Mutating a nanobody against a Botrytis CFEM domain protein

The target, from an extracellular CFEM domain-containing membrane protein of Botrytis: MKFIYFGFLLAATTAYACGDNAYRCKNPDKSVDEMWQVTHKICNNLQEDDCYCSHWAEYYCDPYGGNIGKFKQQCEDEGENWYWSEC

The starting binder, a nanobody: QVQLQESGGGLVQAGGSLRLSCAASGNNFSILNSGWYRQAPGKERELVASIYNNGYTKYADSVKGRFTISRDNAKNTVYLQMNSLKPEDTAVYYCAAELYQTVGGRARPLSDSIYWGQGTQVTVSS

Predicted structure:
Amino acid sequence: MKFIYFGFLLAATTAYACGDNAYRCKNPDKSVDEMWQVTHKICNNLQEDDCYCSHWAEYYCDPYGGNIGKFKQQCEDEGENWYWSEC
Amino acid sequence: QVQLQESGGGLVQAGGSLRLSCAASGNNFSILNSGWYRQAPGKERELVASIYNNGYTKYADSVKGRFTISRDNAKNTVYLQMNSLKPEDTAVYYCAAELYQTVGGRARPLSDSIYWGQGTQVTVSS
């Protein structure tokens, strides 16, 4: 399913609220869109779902089990200034 | 230890203005994302506004056009300018921040979770 860009901020139609252990890839040298693109790519590759983090009004990845560690490692594998943070 | 300290709250008449400040104290960190939340009695805490280190901002629909978030990186301080205040803006306002540090040329989270301030009361009388 493809998300509609531009203006879709009004509808969070496919994501549930994040609980514990939801993560995003972060890089202080990158734009918000780039950080999401990396997060979403890794999340999809792990076949995990997005969730909505109300703390920042942003989508996060909601990995389970061993995929938590894999998500964190794959964020860091993107480069020196890539890390992860929890919702 | 990093601490976030809010200031600038108080009692104000409807239509008035307040400016909240959130100072992050401590050493060897930077703010990636920061924001202001509010919680009225009996309600859930809600994001009011946020700002990333590159200046990207978000606002709740209820405050757009009235509130402005900004940051001063030299002072590690985040501001919320609140204009045209309404009684429904009455709440405790909390500062929140996501912090990072650079160790050996690599960015790392300073914590696994968001840092929160203690809150400052804003009361808007009619």
């Amino acid at each position: 399913m493809k998300f509609i860009y531009f203006g879709f901020l009004l509808a969070a139609t496919t994501a549930y609220a994040c609980g514990d252990n939801a993560y995003r890839c972060k890089n202080p040298d990158k734009s918000v869109d780039e950080m999401w693109q990396v997060t979403h790519k890794i999340c999809n590759n792990l076949q995990e779902d997005d969730c909505y983090c109300s703390h920042w009004a942003e989508y996060y990845c909601d990995p389970y089990g061993g995929n938590i560690g894999k998500f964190k490692q794959q964020c860091e594998d993107e480069g020196e200034n890539w890390y992860w943070s929890e919702c | 230890q990093v601490q976030l300290q809010e200031s600038g709250g108080g009692l104000v008449q409807a239509g008035g203005s307040l400016r909240l400040s959130c100072a992050a104290s401590g050493n060897n960190f930077s703010i990636l994302n920061s924001g202001w939340y509010r919680q009225a009695p009996g309600k859930e805490r809600e994001l009011v506004a946020s700002i990333y280190n590159n200046g990207y901002t978000k606002y709740a629909d209820s405050v757009k056009g009235r509130f402005t978030i900004s940051r001063d990186n030299a002072k590690n301080t985040v501001y919320l300018q609140m204009n045209s205040l309404k009684p429904e803006d009455t709440a405790v306002y909390y500062c929140a921040a996501e912090l990072y540090q650079t160790v050996g040329g690599r960015a790392r989270p300073l914590s696994d979770s968001i840092y929160w301030g203690q809150g400052t009361q804003v009361t808007v009388s009619s």

Residues are numbered sequentially along each chain, not by an antibody scheme. Nothing here is measured: every structure and every effect on binding is a computational prediction.

The site spans loops, strands and helices. Target W56 lies against binder N33, L47, S50 and I114. Target P28 and Y83 meet Y100 and A107 of the binder's CDR3, while CDR2 covers target V32, M35 and E58. Two salt bridges join binder E98 to target K26 and binder K58 to target E58. Each design is built from, and compared with, the template, meaning the best binder so far.

Design 1. If L32->K is made, the binder is predicted to bind far worse. In the template, this CDR1 leucine rests against target K26 and P28; with lysine, no reliable complex emerges. A positive charge beside target K26 is probably a poor substitute for a hydrophobic contact.

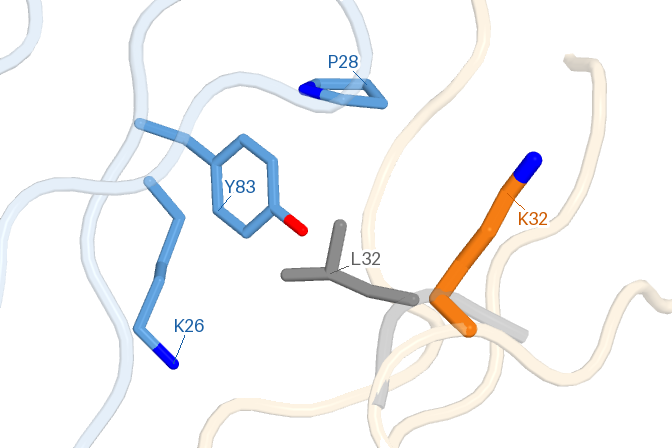
L32->K overlaid on the template's pose near target K26, P28 and Y83, with the old side chain gray, the new one orange and target residues blue. Each close-up shows one of several predicted models, with close polar atoms joined by dashes; some don't hold up in repeat predictions, and the text doesn't count them.

Design 2. Once G35->D is made, the binder is expected to grip far more loosely than the template. This CDR1 glycine only grazes target W56, and the aspartate variant finds no convincing placement. There may be little room for a side chain here, particularly a charged one.

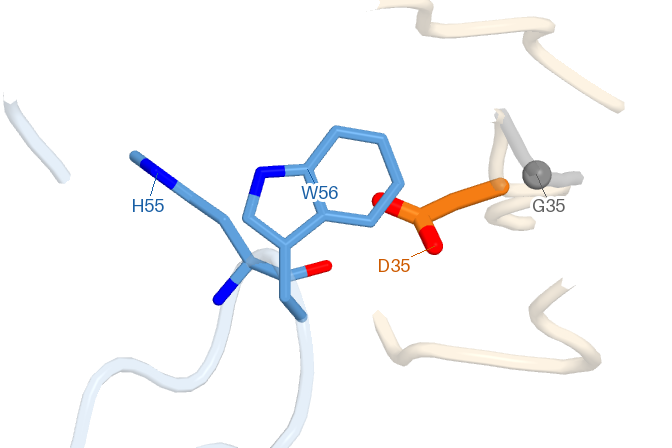
G35->D overlaid on the template's pose, with target H55 and W56.

Design 3. The Y52->G variant is predicted to be the weaker binder. The CDR2 tyrosine lies against target V32, M35 and E58 and hydrogen-bonds to E58, whereas glycine keeps no stable contact. Binder L47 and S50 also leave target W56. New contacts from binder N53 and E98 apparently cannot make up for the missing ring.

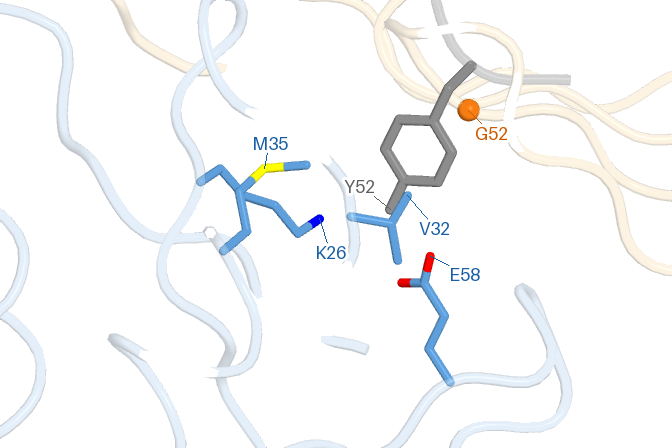
Y52->G, with target K26, V32, M35 and E58.

Design 4. With G35->M, predicted binding is far worse. The glycine's light touch on target W56 gives way to an uncertain binding position. Since a charged and a hydrophobic side chain both fare badly, lack of space is the likelier explanation.

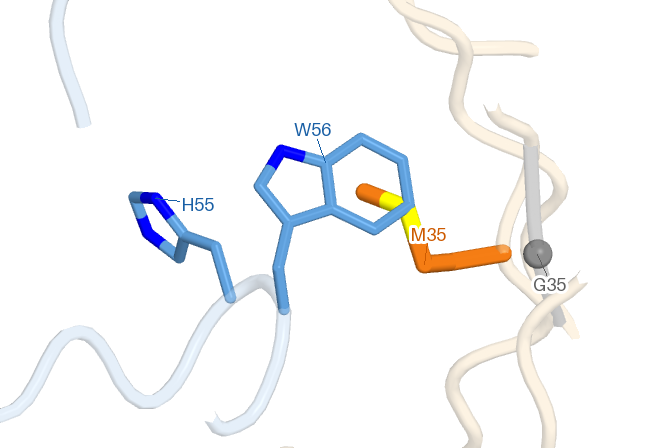
G35->M overlaid on the template's pose, with target H55 and W56.

Design 5. Once Y100->I is made, the modelled grip loosens. Isoleucine still touches target P28 and Y83, but binder A107 loses its backbone hydrogen bond to target N81, while binder E98 and R106 find new contacts. A flat ring may fit the proline and tyrosine better than a branched chain does.

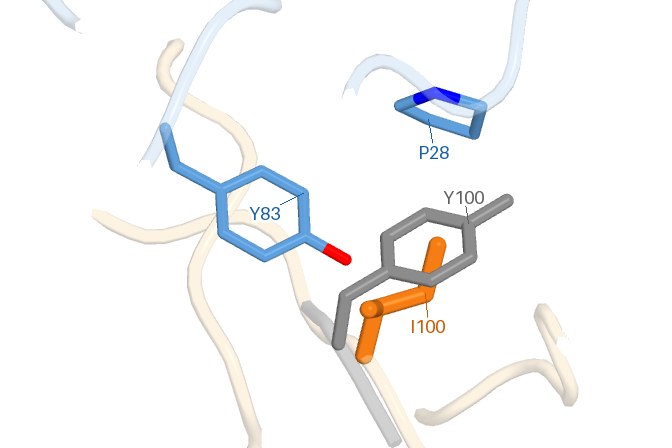
Y100->I, with target P28 and Y83.

Design 6. The N33->D variant is computed to be a much weaker binder. The CDR1 asparagine lies against target W56, and the aspartate variant has no dependable pose. The two are nearly the same size, which points to the cost of placing a negative charge against the tryptophan and near target E58.

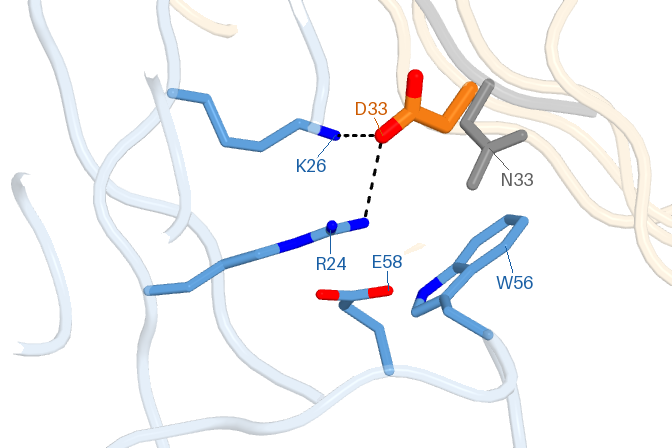
N33->D, with target R24, K26, W56 and E58.

Design 7. If N54->R is made, the binder is predicted to bind better. The CDR2 asparagine only brushes target S31 and V32, whereas arginine reaches the loop residues D29 and K30. Its length, and perhaps its charge near target D29, seem to outweigh the loss of the salt bridge from binder K58 to target E58. This design becomes the template.

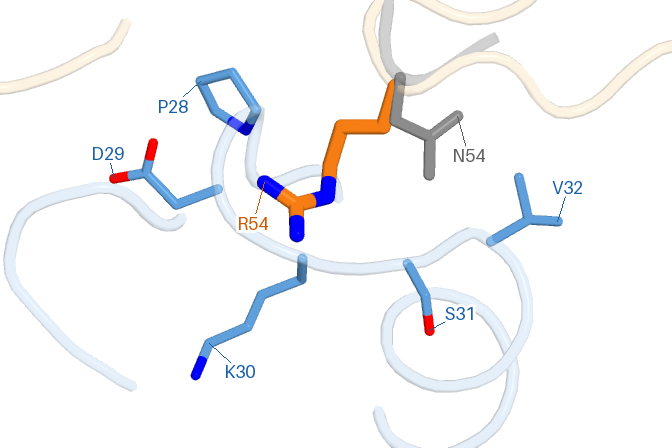
N54->R, with target P28, D29, K30, S31 and V32.

Design 8. Once L32->F is made, the binder is expected to hold far more loosely than the new template. Phenylalanine keeps the leucine's contacts with target K26 and P28 and adds N27, M35 and Y83, and the salt bridge from binder K58 returns. These gains do not explain the result, though the ring may crowd a space suited to leucine.

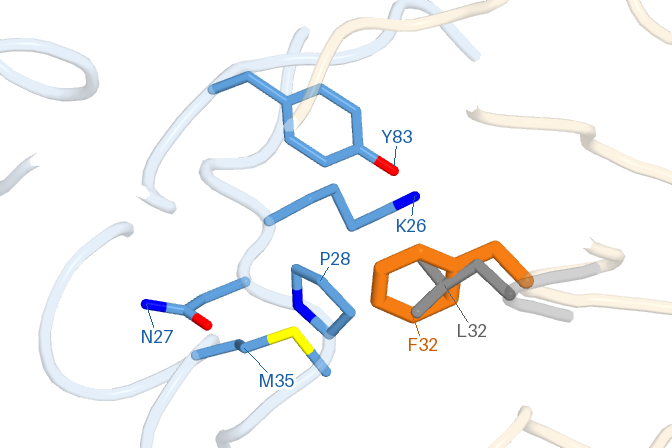
L32->F, with target K26, N27, P28, M35 and Y83.

Design 9. The Y100->M variant is a much weaker binder in the prediction. Methionine keeps the tyrosine's contact with target P28 but loses Y83. Taken with the isoleucine design, this suggests that hydrophobicity alone is not enough and that the rigid ring matters.

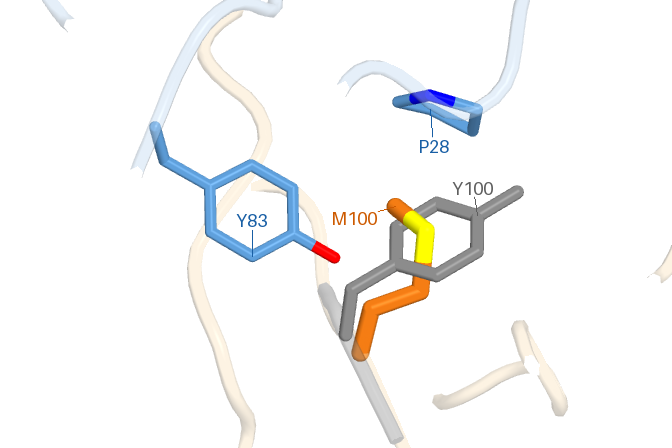
Y100->M, with target P28 and Y83.

Design 10. If Y52->L is made, the binder is expected to bind worse. Leucine stays against target V32 and E58 and reaches W56, but gives up M35 and the hydrogen bond to E58. Binder R54 also slips off target D29. Although binder Y37 and N53 form new hydrogen bonds, leucine seems to do only part of the tyrosine's job.

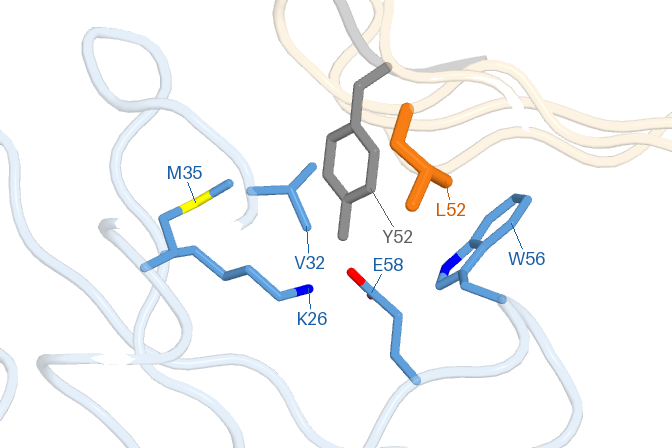
Y52->L, with target K26, V32, M35, W56 and E58.

Design 11. Once L32->G is made, the predicted grip is far looser. Glycine abandons target K26 and P28 and only skims Y83. Amid other shifts, binder N53 and A107 lose their hydrogen bonds to the backbone at target P28 and N81. With charged, larger and smaller replacements all faring badly, position 32 appears to need a closely fitted hydrophobic side chain.

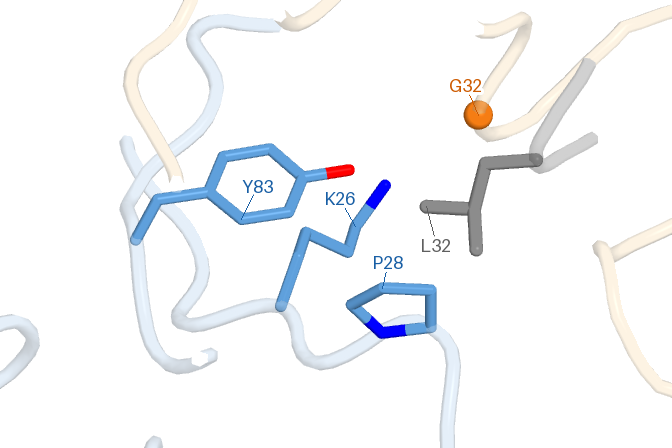
L32->G, with target K26, P28 and Y83.

Design 12. The R54->K + E98->L variant is predicted to be much weaker than the template. Lysine keeps target D29 but loses K30. In CDR3, leucine touches target W56 but cannot make the glutamate's salt bridge to K26 or its hydrogen bond to S85. Binder Y52 also loses its hydrogen bond to target E58. The missing salt bridge is a plausible cause, but the two mutations cannot be separated.

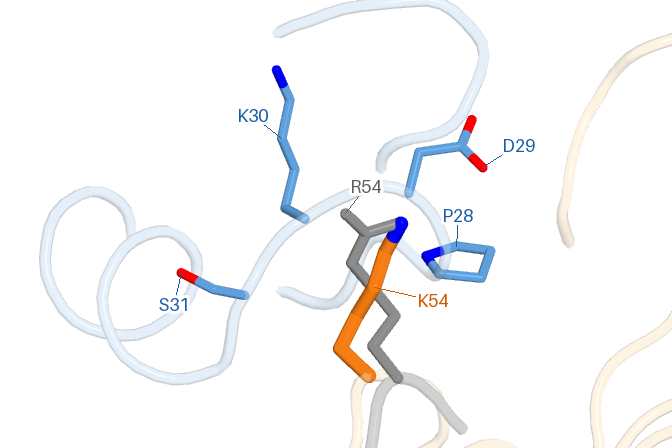
R54->K, with target P28, D29, K30 and S31.

Design 13. With Y52->N, computed binding is far worse, and no trustworthy complex forms. Asparagine is probably too short and polar to cover target V32 and M35 while reaching E58, as tyrosine does. Why it fares worse than glycine did is unclear.

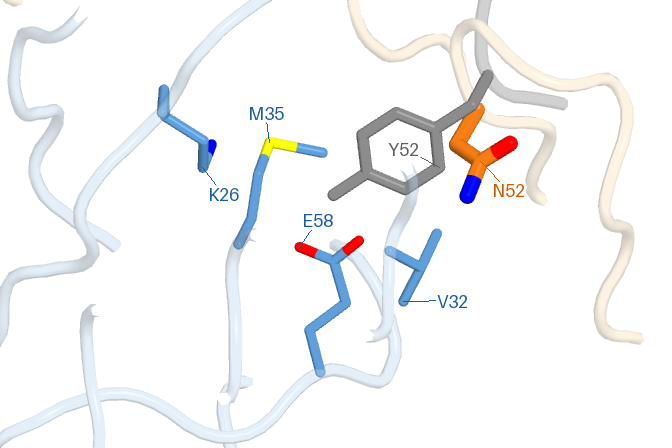
Y52->N, with target K26, V32, M35 and E58.

Design 14. Once Y52->Q is made, the binder is expected to grip more loosely. Glutamine keeps target V32 and the hydrogen bond to E58, but loses M35. The salt bridge from binder K58 reappears, while binder L47 leaves target W56. The hydrogen bond seems insufficient without the tyrosine's broad ring.

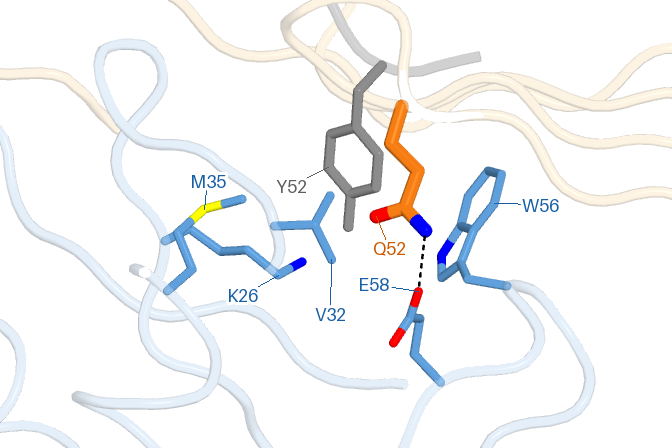
Y52->Q, with target K26, V32, M35, W56 and E58.

Design 15. The Y56->L + A107->Y variant is predicted to bind about as well as the template. In CDR2, leucine touches target V32 just as tyrosine does. At 107, tyrosine keeps target P28, N81 and Y83, trading the backbone hydrogen bond to N81 for a hydrogen bond to D29, and binder K58 regains its salt bridge. The mutations may each be neutral or may cancel, and neither is carried forward.

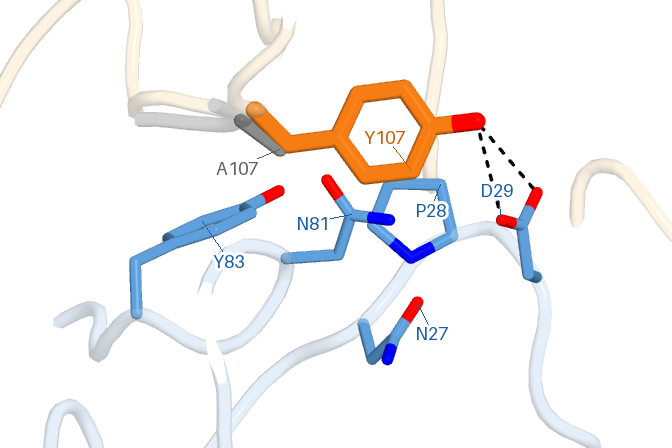
A107->Y, with target N27, P28, D29, N81 and Y83.

Design 16. If P109->L is made, predicted binding is worse. Leucine keeps the proline's contact with target Y83 and adds S85, so the contacts do not account for the decline. Proline may help by holding CDR3 in shape.

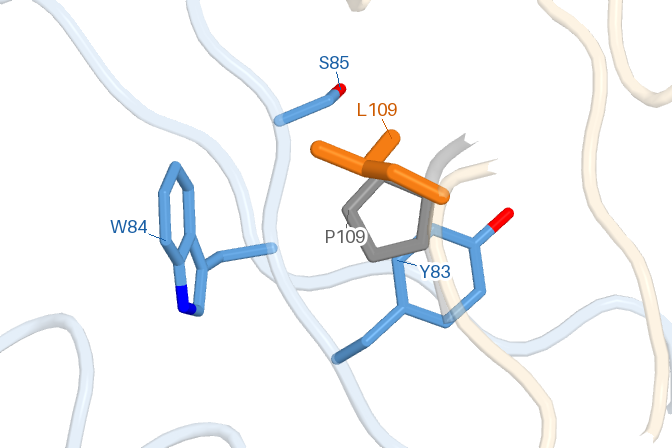
P109->L, with target Y83, W84 and S85.

Design 17. Once N33->L + Y52->K is made, the modelled grip is far looser. The template's contacts with target W56 from position 33, and with V32, M35 and E58 from position 52, give way to an unsettled pose. Every other replacement of binder Y52 is predicted to weaken binding, so lysine is a suspect, but the leucine's own effect is unknown.

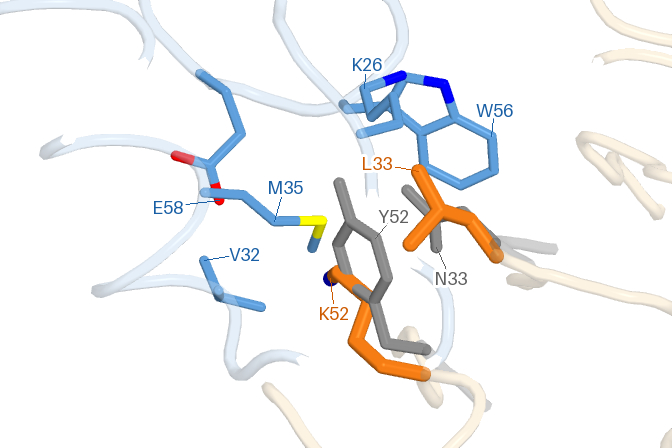
N33->L + Y52->K, with target K26, V32, M35, W56 and E58.

Design 18. The A107->L variant is predicted to be the stronger binder. Leucine touches the same target P28, N81 and Y83 as alanine and probably fills the space between them more fully, although the backbone hydrogen bond to N81 is lost. Binder K58 and E98 also gain hydrogen bonds to target W56. This design, which retains R54, becomes the template.

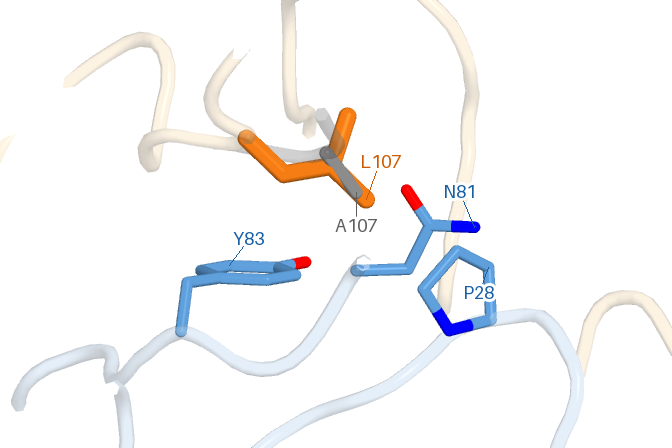
A107->L, with target P28, N81 and Y83.

Design 19. If N33->I + S34->M is made, the binder is expected to bind better. Isoleucine takes the asparagine's place against target W56, while methionine, like serine, hardly reaches it. Binder Y37 moves its packing and hydrogen bond from target H55 to W56, and binder R54 loses target K30. A more hydrophobic neighbor plausibly suits the tryptophan, but neither mutation is tested alone. Both are kept.

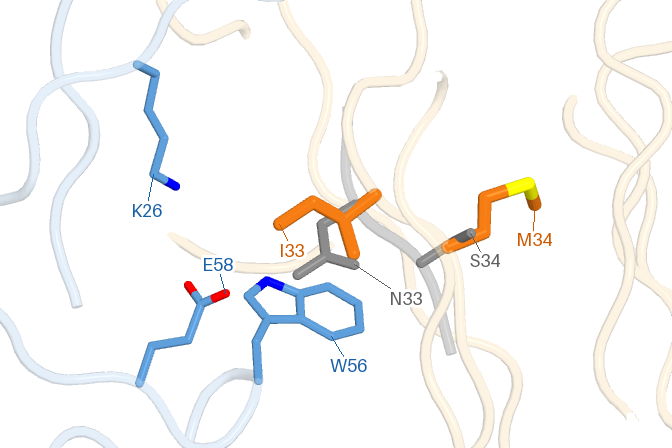
N33->I + S34->M, with target K26, W56 and E58.

The best design overall carries N33->I + S34->M + N54->R + A107->L. It has a confidently modelled interface and is predicted to bind far better than the starting nanobody.

Its sequence: QVQLQESGGGLVQAGGSLRLSCAASGNNFSILIMGWYRQAPGKERELVASIYNRGYTKYADSVKGRFTISRDNAKNTVYLQMNSLKPEDTAVYYCAAELYQTVGGRLRPLSDSIYWGQGTQVTVSS

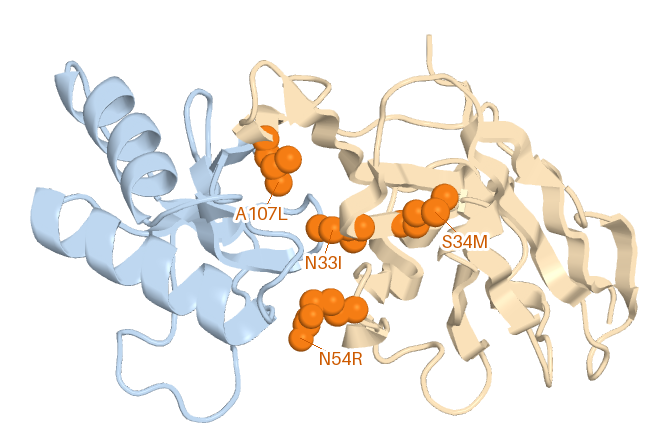
The whole final complex, with the target pale blue, the binder pale orange and the side chains that differ from the start as orange spheres.

The predictions favor a binder that surrounds target W56 and covers P28 and Y83. Around W56, they favor glycine at binder position 35 and the pair I33 and M34, with binder Y37, L47, S50, A96 and I114 also lining the tryptophan. Over P28 and Y83, shape appears decisive: a medium-sized leucine at 32, an aromatic ring at 100, a leucine at 107 and a proline at 109.

Toward target V32, M35 and E58, the predictions favor tyrosine at binder position 52, which supplies both a broad surface and a hydrogen bond. They also favor a long arginine at 54 to reach target D29. Binder E98 pairs with target K26 in the best design and looks worth keeping, though it is never mutated alone.

The changes they disfavor are a side chain at binder position 35, a negative charge at 33, a charge or a change of size at 32, and the loss of the rings at 52, 100 and 109. Extra contacts are no guarantee of a gain, since phenylalanine at 32 and leucine at 109 both touch more of the target and are both predicted to weaken binding.